# Redesigning an antibody against CutA, round by round

The target is the divalent-cation tolerance protein CutA from Planctomycetota.

Target sequence: MSDSPHVDTESEVVLVLSTFSDLATAETCAKHLVEHSNAACVQIDGPIRSVYQWKGDIQTDEEFRLLVKTSPESLDECVTALKQHHPYELPEIVVLHAHASAAYASWVTEQTSGRK

Starting antibody Fv, numbered sequentially along each chain: VH: EVQLQQSGAELVRAGSSVKMSCKASGYTYSKQYYNWVKQRPGQGLEWIGYIKTGNGETKYNEKFKGKTTLTVDKSSSTAYMQLRSLTSEDSAVYFCARTLNSRFTGALGYWGQGTTLTVSS VL: DIQMTQTTSSLSASLGDRVTISCRASQDIYKHLNWYQQKPDGTVKLLIYYASSLFSGVPSRFSGSGSGTDYSLTISNLEQEDIATYFCQQSYGSTDTFGGGTKLEIK

In silico complex, binder last:
Amino acid sequence: MSDSPHVDTESEVVLVLSTFSDLATAETCAKHLVEHSNAACVQIDGPIRSVYQWKGDIQTDEEFRLLVKTSPESLDECVTALKQHHPYELPEIVVLHAHASAAYASWVTEQTSGRK
Amino acid sequence: EVQLQQSGAELVRAGSSVKMSCKASGYTYSKQYYNWVKQRPGQGLEWIGYIKTGNGETKYNEKFKGKTTLTVDKSSSTAYMQLRSLTSEDSAVYFCARTLNSRFTGALGYWGQGTTLTVSS
Amino acid sequence: DIQMTQTTSSLSASLGDRVTISCRASQDIYKHLNWYQQKPDGTVKLLIYYASSLFSGVPSRFSGSGSGTDYSLTISNLEQEDIATYFCQQSYGSTDTFGGGTKLEIK
């Protein structure tokens, strides 16, 4: 067996999910993360409907979702930057570790390594 | 970083109305709740209600329904509270405060300096 | 409405002491309990949210605990700037309510 599935750390990417109340602030944060090599790519989705209970009432808000693609190595700096540029004091930040194709994971690592 | 600047002290006659303001620094986001809190001299704190910036939705403490109207001007980042049919019982310091922007707490994270209202007979 | 009771209205302590301020809710508030400090000049600041979470910029000598109906604020190593009135507040229900406050003095 000369080839095995590429499930090592070089095939991994990290996804960070967060939500924003306004498209403009979501776009500003996304641009910052890419420009400073905290993320290789940030996708913005929305508007979405967020439904939750708050202070005894069901709330429905329009929000925008960020899907941040970063490397395991850059995750901590990425989350720090995301918090610093997030308008919410207590934002949703959910981290998912995933496997990706080797070429994509390599590109994500390159974009977040500081070699730009 | 967040600062709430309230309008100055008011001296008004009983039976009249007053409108006070609370200006937030910076951009006003659509998911922010501006609260008003009453404190009579030497007394504790009493929640009046809130207004949500994005859609103008309000919630009032039942004790203040009919006494108060909350509004917001998103373009100027300013929340307003109007009190009507003033009596001496309305003499107090009125604070504005913004909730933390979160889904799991309604804590009042940022407070203005307070506006003193004195109602003369 | 949910009543919040602070049975101690006034408390005197020495610099360096450990002080505990209690707050009781009239029903379970599921840790939706917040603590505020009001300085003598009237300024109000959030200290603790969600029973035990320290707000940004608040010194680590402040801590909160509790669940259900019983909550407390602890100040370790009391300092001069801690002279203030401390209020608990529930934000579980649709109508926020505050405790009556506990005035802390340094003797």
């Amino acid at each position: 067996m000369s080839d095995s599935p590429h499930v090592d750390t070089e095939s991994e990417v990290v996804l960070v999910l967060s939500t924003f109340s306004d498209l403009a602030t979501a776009e500003t944060c996304a641009k910052h993360l890419v420009e400073h090599s905290n993320a290789a790519c940030v996708q913005i989705d929305g508007p979405i409907r967020s439904v939750y209970q708050w202070k005894g009432d069901i709330q429905t808000d329009e929000e925008f979702r960020l899907l941040v693609k970063t490397s395991p190595e850059s995750l901590d700096e990425c989350v720090t930057a995301l918090k610093q540029h997030h308008p919410y004091e207590l934002p949703e930040i959910v981290v998912l570790h995933a496997h990706a194709s080797a070429a994509y994971a390599s590109w994500v690592t390159e974009q977040t390594s500081g070699r730009k | 970083e967040v600062q709430l600047q309230q309008s100055g002290a008011e001296l008004v006659r009983a039976g009249s109305s007053v409108k006070m303001s609370c200006k937030a620094s910076g951009y006003t986001y659509s998911k922010q709740y501006y609260n008003w809190v009453k404190q009579r001299p030497g007394q504790g704190l009493e929640w009046i209600g809130y207004i949500k910036t994005g859609n103008g939705e309000t919630k009032y403490n039942e004790k203040f329904k009919g006494k108060t109207t909350l509004t917001v001007d998103k373009s100027s980042s300013t929340a307003y509270m109007q009190l009507r049919s003033l009596t001496s019982e309305d003499s107090a310091v009125y604070f504005c405060a913004r909730t933390l922007n979160s889904r799991f707490t309604g804590a009042l994270g940022y407070w203005g300096q307070g506006t003193t209202l004195t109602v003369s007979s | 409405d949910i009543q919040m009771t602070q049975t101690t209205s006034s408390l005197s302590a020495s610099l360096g002491d450990r002080v505990t301020i209690s707050c009781r809710a009239s029903q379970d508030i599921y840790k939706h309990l917040n603590w505020y400090q009001q300085k003598p000049d009237g300024t109000v600041k959030l200290l603790i949210y969600y029973a035990s979470s320290l707000f940004s910029g608040v010194p680590s000598r402040f801590s909160g605990s509790g669940s259900g109906t019983d909550y407390s604020l602890t100040i370790s190593n009391l300092e001069q700037e801690d002279i203030a009135t401390y209020f608990c507040q529930q934000s579980y229900g649709s109508t926020d309510t505050f405790g009556g406050g506990t005035k802390l003095e340094i003797k």

Every structure and binding outcome here is computed from a modelled interface rather than measured.

## Round 1: light K31G

Could light K31G cost the binder some of its grip? No, the predicted grip stays about as before. Neither lysine nor glycine at this CDR-L1 position makes lasting contact with CutA, so there seems little to lose. The starting antibody remains the working design.

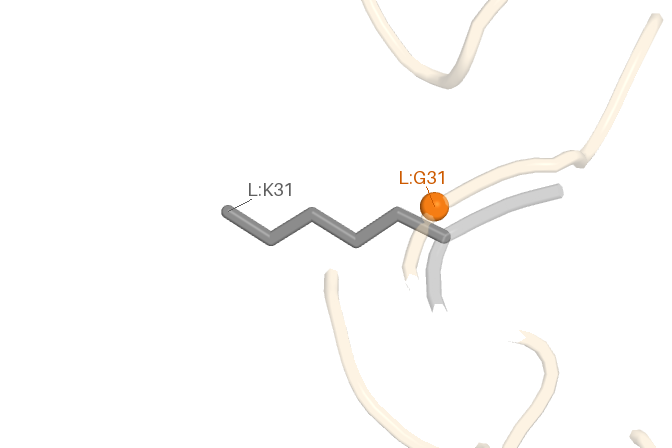
Light K31G, with the old side chain gray and the new one orange; target residues, blue in these close-ups, are too distant to appear here. Dashes in these pictures mark polar contacts in a single prediction; the text follows the consensus of the predictions, so the two can differ.

## Round 2: light Y92Q

Does light Y92Q impair binding? No, predicted binding is essentially intact. The CDR-L3 tyrosine forms a backbone hydrogen bond with target Gly56, whereas glutamine only grazes target Lys55 and Gly56. That bond appears dispensable, but the change brings no gain and is set aside.

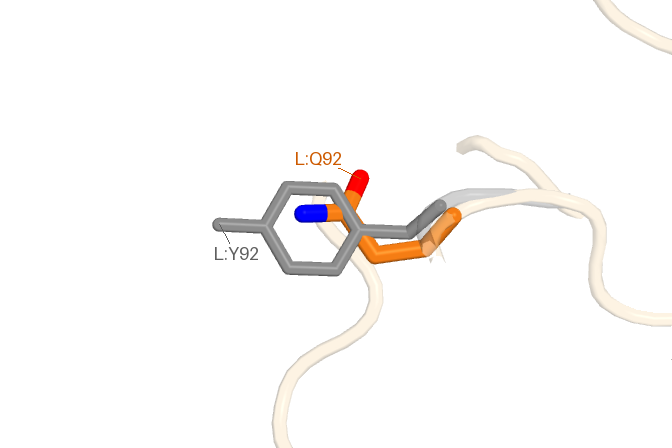
Light Y92Q, with no target residue near enough to draw.

## Round 3: heavy K31V, R98F, Y110N and light Y49H

Would these changes compromise the binder's hold? Yes, the modelled hold weakens. Heavy Val31 and Phe98, both uncharged, give up salt bridges to target Asp61 and Glu89 respectively, and heavy Asn110 loses the tyrosine's packing on Glu89. Light His49 adds contact with Glu89, but the lost charge pairs may outweigh it. The set is dropped.

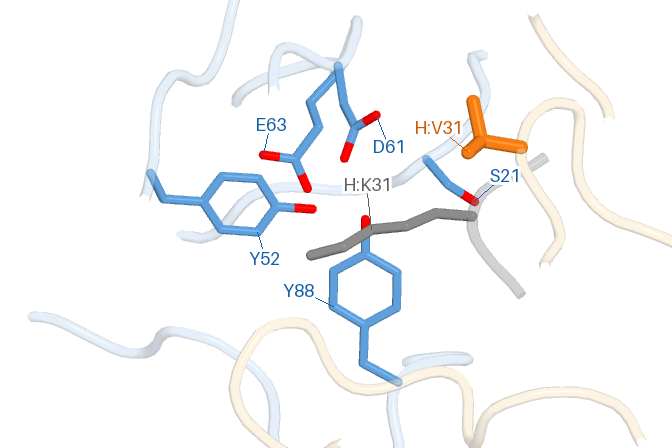
Heavy K31V with target Ser21, Tyr52, Asp61, Glu63 and Tyr88.

## Round 4: heavy Y50E, T99A, S102F and Y110M

Does this combination raise binding? It doesn't; it lowers predicted binding. Heavy Glu50 trades aromatic packing on target Trp54 for a hydrogen bond to it and a salt bridge with target Lys55. Heavy Ala99 and Phe102 keep their predecessors' contacts, while heavy Met110 hardly reaches target Glu89. The new polar contacts may not repay the lost packing, and none of the changes stays.

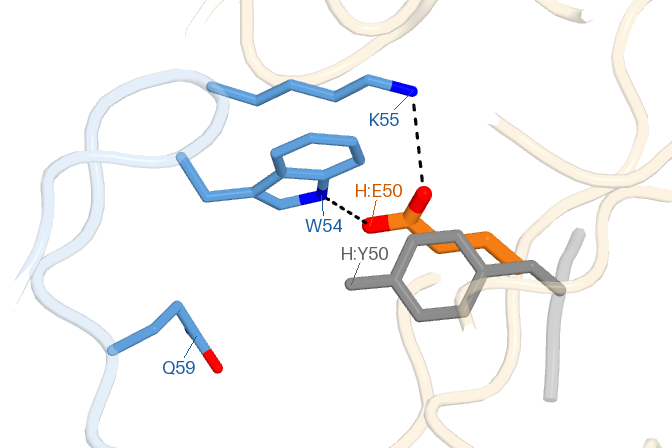
Heavy Y50E with target Trp54, Lys55 and Gln59.

## Round 5: light D96R

What happens to binding with light D96R? It is predicted to fall sharply, and the change is rejected. The CDR-L3 aspartate forms a salt bridge with target Lys55; with arginine, no reliable bound arrangement emerges. Placing a bulky positive side chain opposite another positive charge is the likely cause.

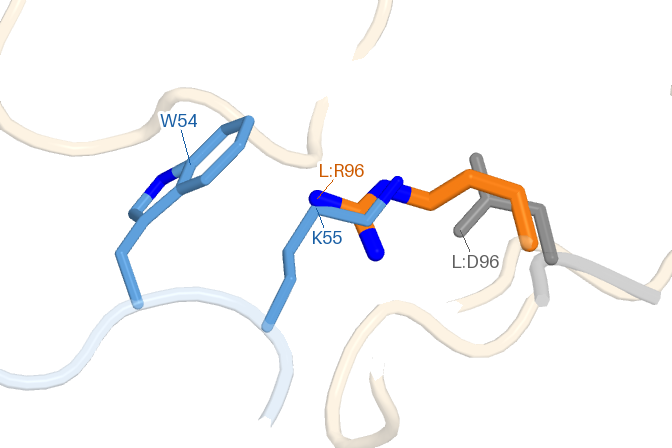
Light D96R, overlaid on the earlier pose, with target Trp54 and Lys55.

## Round 6: heavy L100K and light S91Y

Does this pair help or harm? It harms predicted binding badly and is discarded. Heavy Leu100 in CDR-H3 rests against target Glu89, and light Ser91 skims target Lys55. Lysine might seem a natural partner for glutamate, but the variant cannot be placed on CutA with confidence, and either change could be responsible.

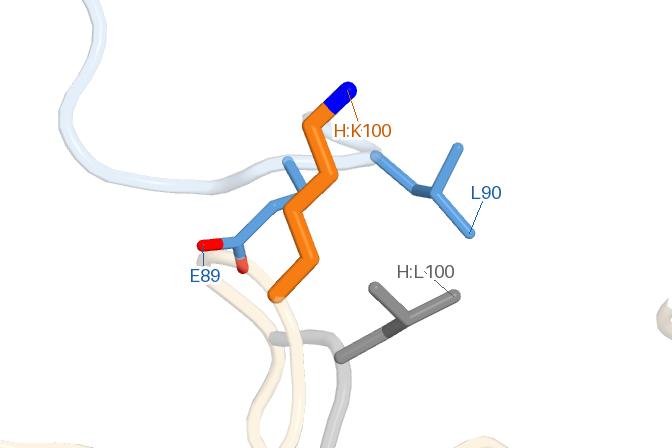
Heavy L100K, overlaid on the earlier pose, with target Glu89 and Leu90.

## Round 7: light S91D

Could light S91D loosen the grip? No, the predicted grip tightens, and this becomes the working design. Like serine, the CDR-L3 aspartate only brushes target Lys55, though its negative charge may attract that lysine without a salt bridge. Elsewhere, heavy Lys59 gains a hydrogen bond to the backbone of target Lys55, and the heavy Ser102 backbone gains one to target Trp54.

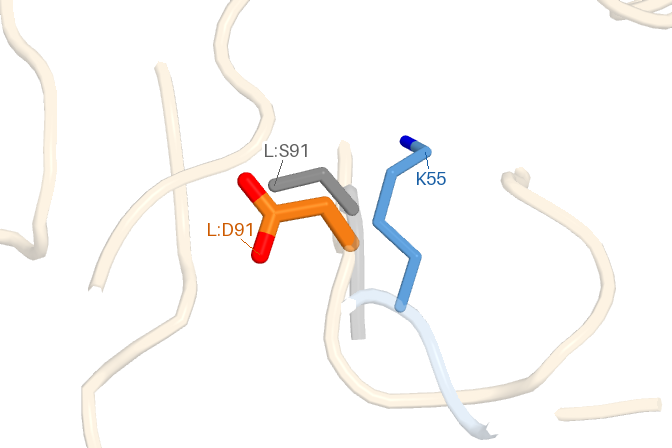
Light S91D with target Lys55.

## Round 8: heavy Y33T and K52Y

Does this pair impair binding? Yes, predicted binding suffers. Heavy Tyr33 lies against target Trp54 and hydrogen-bonds to target Gln59, and the shorter threonine does neither. At heavy position 52, a salt bridge with target Asp61 becomes a hydrogen bond. Either loss could matter, and the working design keeps both original residues.

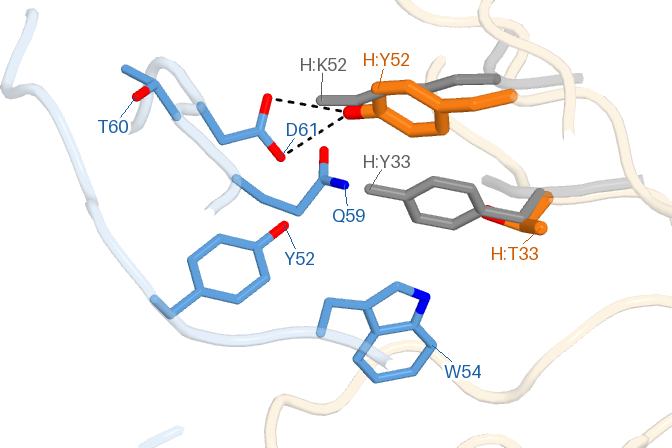
Heavy Y33T and K52Y with target Tyr52, Trp54, Gln59 and Asp61.

## Round 9: heavy L100V

Would heavy L100V compromise the hold? Yes, the computed hold slackens, so leucine stays. Valine packs against target Leu90 instead of Glu89, and over in CDR-H1, heavy Ser30 and Lys31 lose hydrogen bonds to target Asp22 and Tyr52 respectively. Leucine's particular shape may help seat the whole binder.

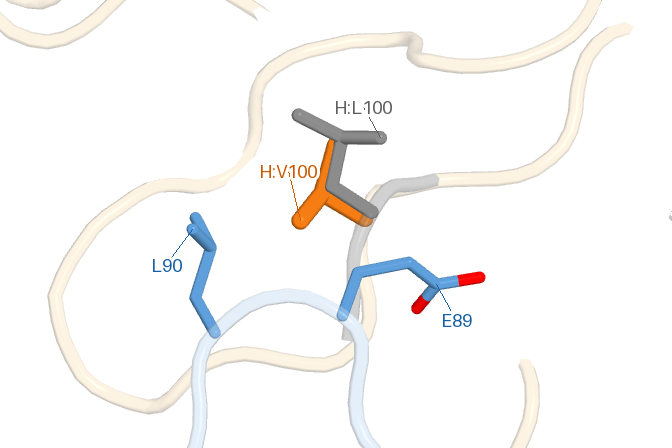
Heavy L100V with target Glu89 and Leu90.

## Round 10: heavy K31N

Does heavy K31N raise binding? It doesn't; predicted binding drops, and lysine is retained. Asparagine hydrogen-bonds to target Asp61 and Tyr88, but gives up lysine's salt bridge with Asp61 and hydrogen bond to target Tyr52. Together with the valine in round 3, this suggests that a long, positive side chain suits the spot.

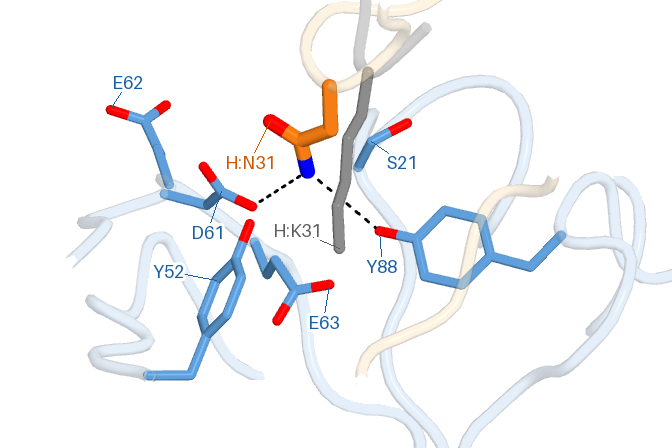
Heavy K31N with target Tyr52, Asp61, Glu63 and Tyr88.

## Round 11: heavy R103K and F104I

What happens to binding with these CDR-H3 changes? It goes up in the model, and both join the working design. Heavy Lys103 keeps arginine's salt bridge with target Glu63 and packing on Tyr52, and adds contact with Tyr88, but loses links to target Thr19, Ser50 and Glu92. Heavy Ile104 packs on target Leu90 as phenylalanine does. The contacts don't clearly explain the gain.

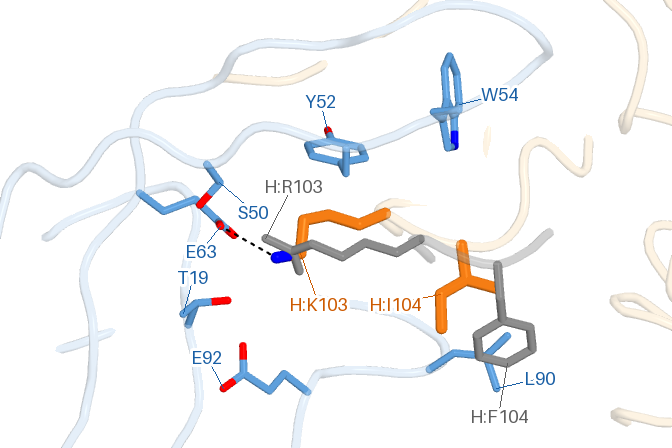
Heavy R103K and F104I with target Tyr52, Glu63, Leu90 and Glu92.

## Round 12: heavy Y29D, T99S and light F55W, G93T

Does this set help or harm? It helps predicted binding and is carried forward whole. Heavy Asp29 hydrogen-bonds to target Ser21, despite sitting near the like-charged target Asp22, while heavy Tyr27 takes over packing on target Pro87. Light Trp55 packs against target Glu89, which phenylalanine scarcely reaches, and heavy Arg98 regains a salt bridge there. Heavy Ser99 and light Thr93 preserve the old contacts. No single change can claim the credit.

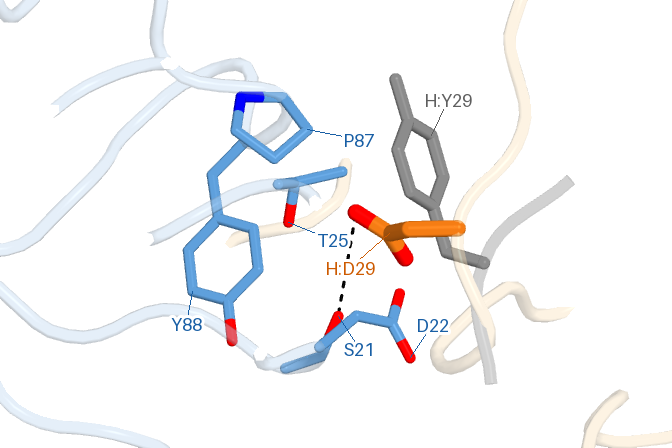
Heavy Y29D with target Ser21, Asp22, Thr25 and Pro87.

## Round 13: heavy D29Y, K31N, K103R and light W55F

Could these changes cost some grip? Yes, the predicted grip loosens, and the working design stands. Heavy Tyr29 swaps the bond to target Ser21 for packing on Thr25 and Pro87, heavy Arg103 keeps lysine's contacts, and light Phe55 lets go of target Glu89. Heavy Asn31 again forfeits the salt bridge with target Asp61. Since that change is unfavorable alone, the three reversions need not be at fault.

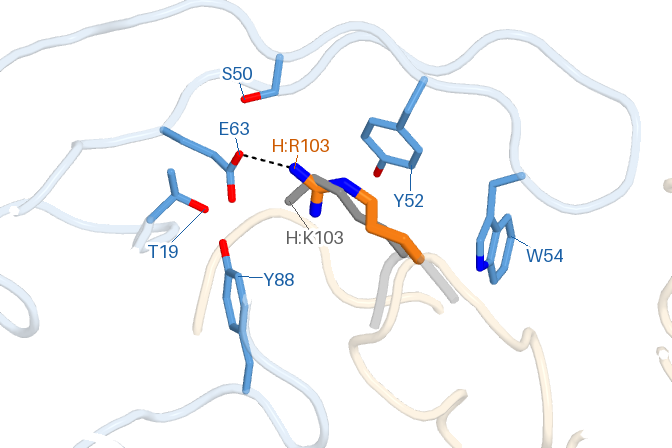
Heavy K103R with target Tyr52, Glu63 and Tyr88.

## Round 14: heavy L100M and T105F

Does this pair impair binding? Yes, severely in the model, and it is dropped. Heavy Met100 largely loses leucine's contact with target Glu89. Heavy Phe105 keeps the backbone hydrogen bond to target Trp54 and adds packing on Leu90, but heavy Asn101 loses its backbone bond to that leucine. The larger ring, the lost leucine or both may displace CDR-H3.

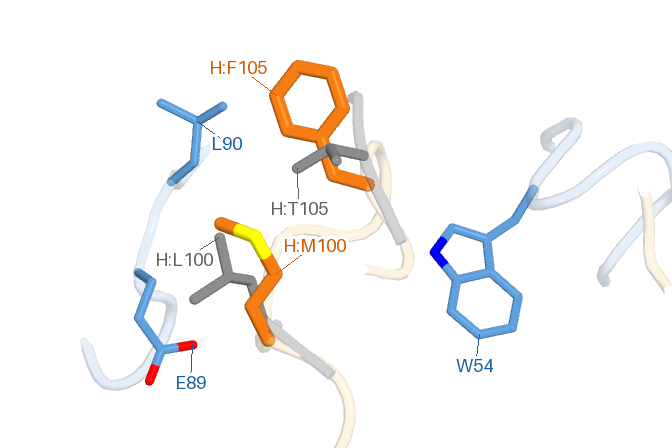
Heavy T105F and L100M with target Trp54, Glu89 and Leu90.

## Round 15: heavy G106F and light Y49F

Would these changes compromise the hold? Yes, a weaker hold is predicted, so neither is kept. Light Phe49, in the framework, still packs on target Leu90. Heavy Phe106 presses against target Trp54 and Lys55, which glycine only skims, while heavy Ser99 and Ser102 lose their Trp54 contacts. The added bulk may crowd out its neighbors.

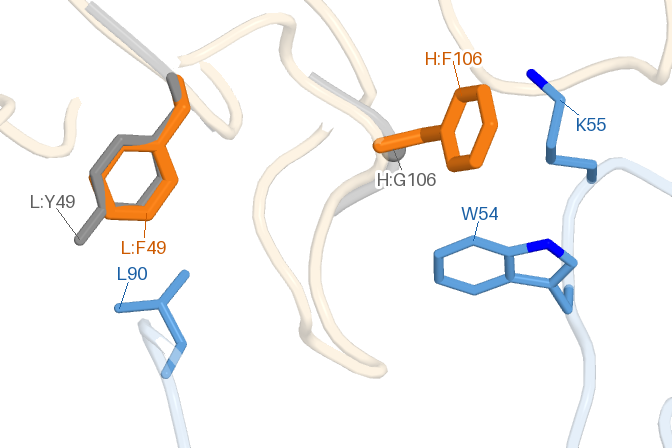
Heavy G106F and light Y49F with target Trp54, Lys55 and Leu90.

## Round 16: heavy Y50F and S99L

Does this pair raise binding? It doesn't; computed binding declines, and the pair is set aside. Heavy Leu99 still touches target Trp54, but heavy Phe50 no longer packs there, and heavy Ser102 loses its backbone bond to it. More hydrophobic side chains do not necessarily fit this tryptophan better.

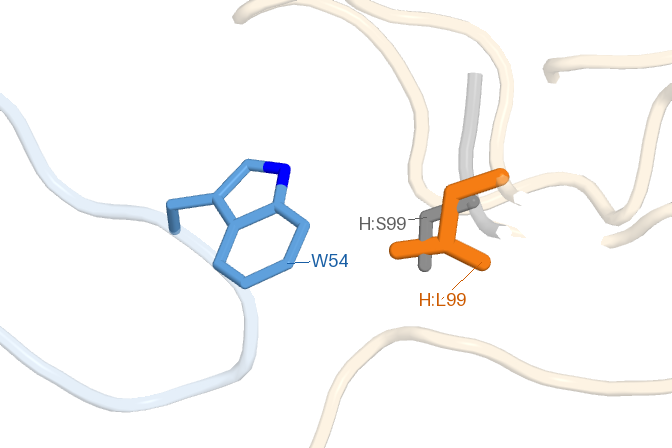
Heavy S99L with target Trp54.

## Round 17: heavy S30N and light W55K

What happens to binding with these changes? It is predicted to drop steeply, and both are rejected. Heavy Asn30 loses serine's hydrogen bonds to target Asp22. Light Lys55 forms no salt bridge with target Glu89 and gives up tryptophan's packing, while heavy Arg98 and Asn101 lose their bonds to that glutamate. Disruption at both sites may explain the size of the loss.

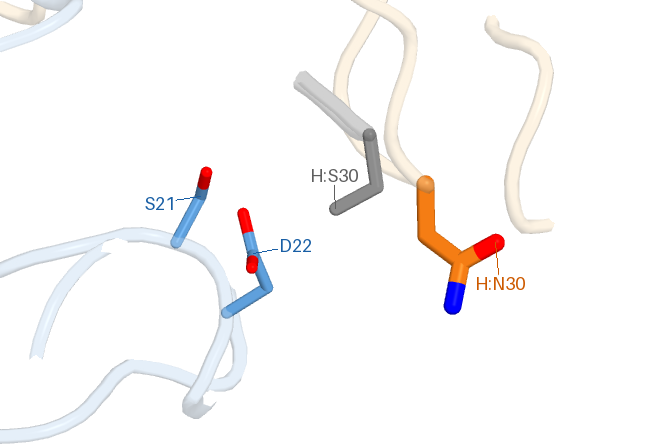
Heavy S30N with target Ser21 and Asp22.

## What CutA wants from a binder

The best design is the one from round 12, with far better predicted binding than the start and a confidently modelled interface. It carries heavy Y29D, T99S, R103K and F104I, and light F55W, S91D and G93T.

Final sequence: VH: EVQLQQSGAELVRAGSSVKMSCKASGYTDSKQYYNWVKQRPGQGLEWIGYIKTGNGETKYNEKFKGKTTLTVDKSSSTAYMQLRSLTSEDSAVYFCARSLNSKITGALGYWGQGTTLTVSS VL: DIQMTQTTSSLSASLGDRVTISCRASQDIYKHLNWYQQKPDGTVKLLIYYASSLWSGVPSRFSGSGSGTDYSLTISNLEQEDIATYFCQQDYTSTDTFGGGTKLEIK

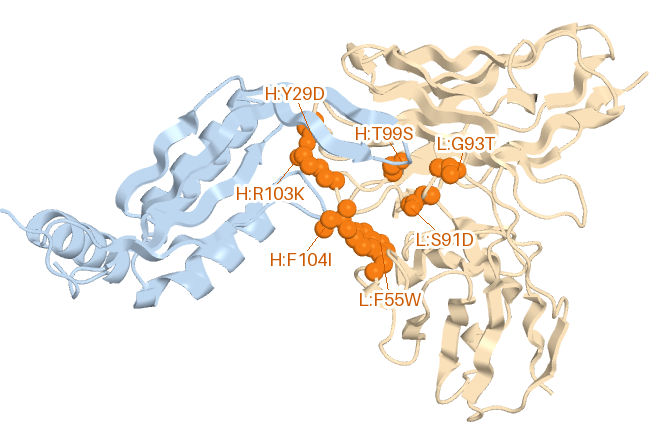
The final complex, with CutA pale blue, the binder pale orange and side chains that differ from the start as orange spheres.

The predictions favor matching CutA's charges. Heavy Lys31 and Lys52 meet target Asp61, heavy Lys103 meets Glu63, and heavy Lys59 meets Asp57. Target Lys55 prefers acidic company at light positions 91 and 96. Single changes support this most directly at heavy 31 and light 91 and 96.

Around target Trp54, the models favor tyrosines at heavy 33 and 50 and small residues at heavy 99, 105 and 106. Target Glu89 and Leu90 take packing from heavy Leu100 and Tyr110 and light Tyr49 and Trp55, alongside a salt bridge from heavy Arg98 and backbone bonds from heavy Asn101. Heavy Ser30 supplies a small polar partner for target Asp22. Much of this rests on grouped changes, so individual contributions are uncertain.

The predictions argue against a positive charge at light 96, a neutral residue at heavy 31, replacing heavy Leu100, and adding bulk beside target Trp54.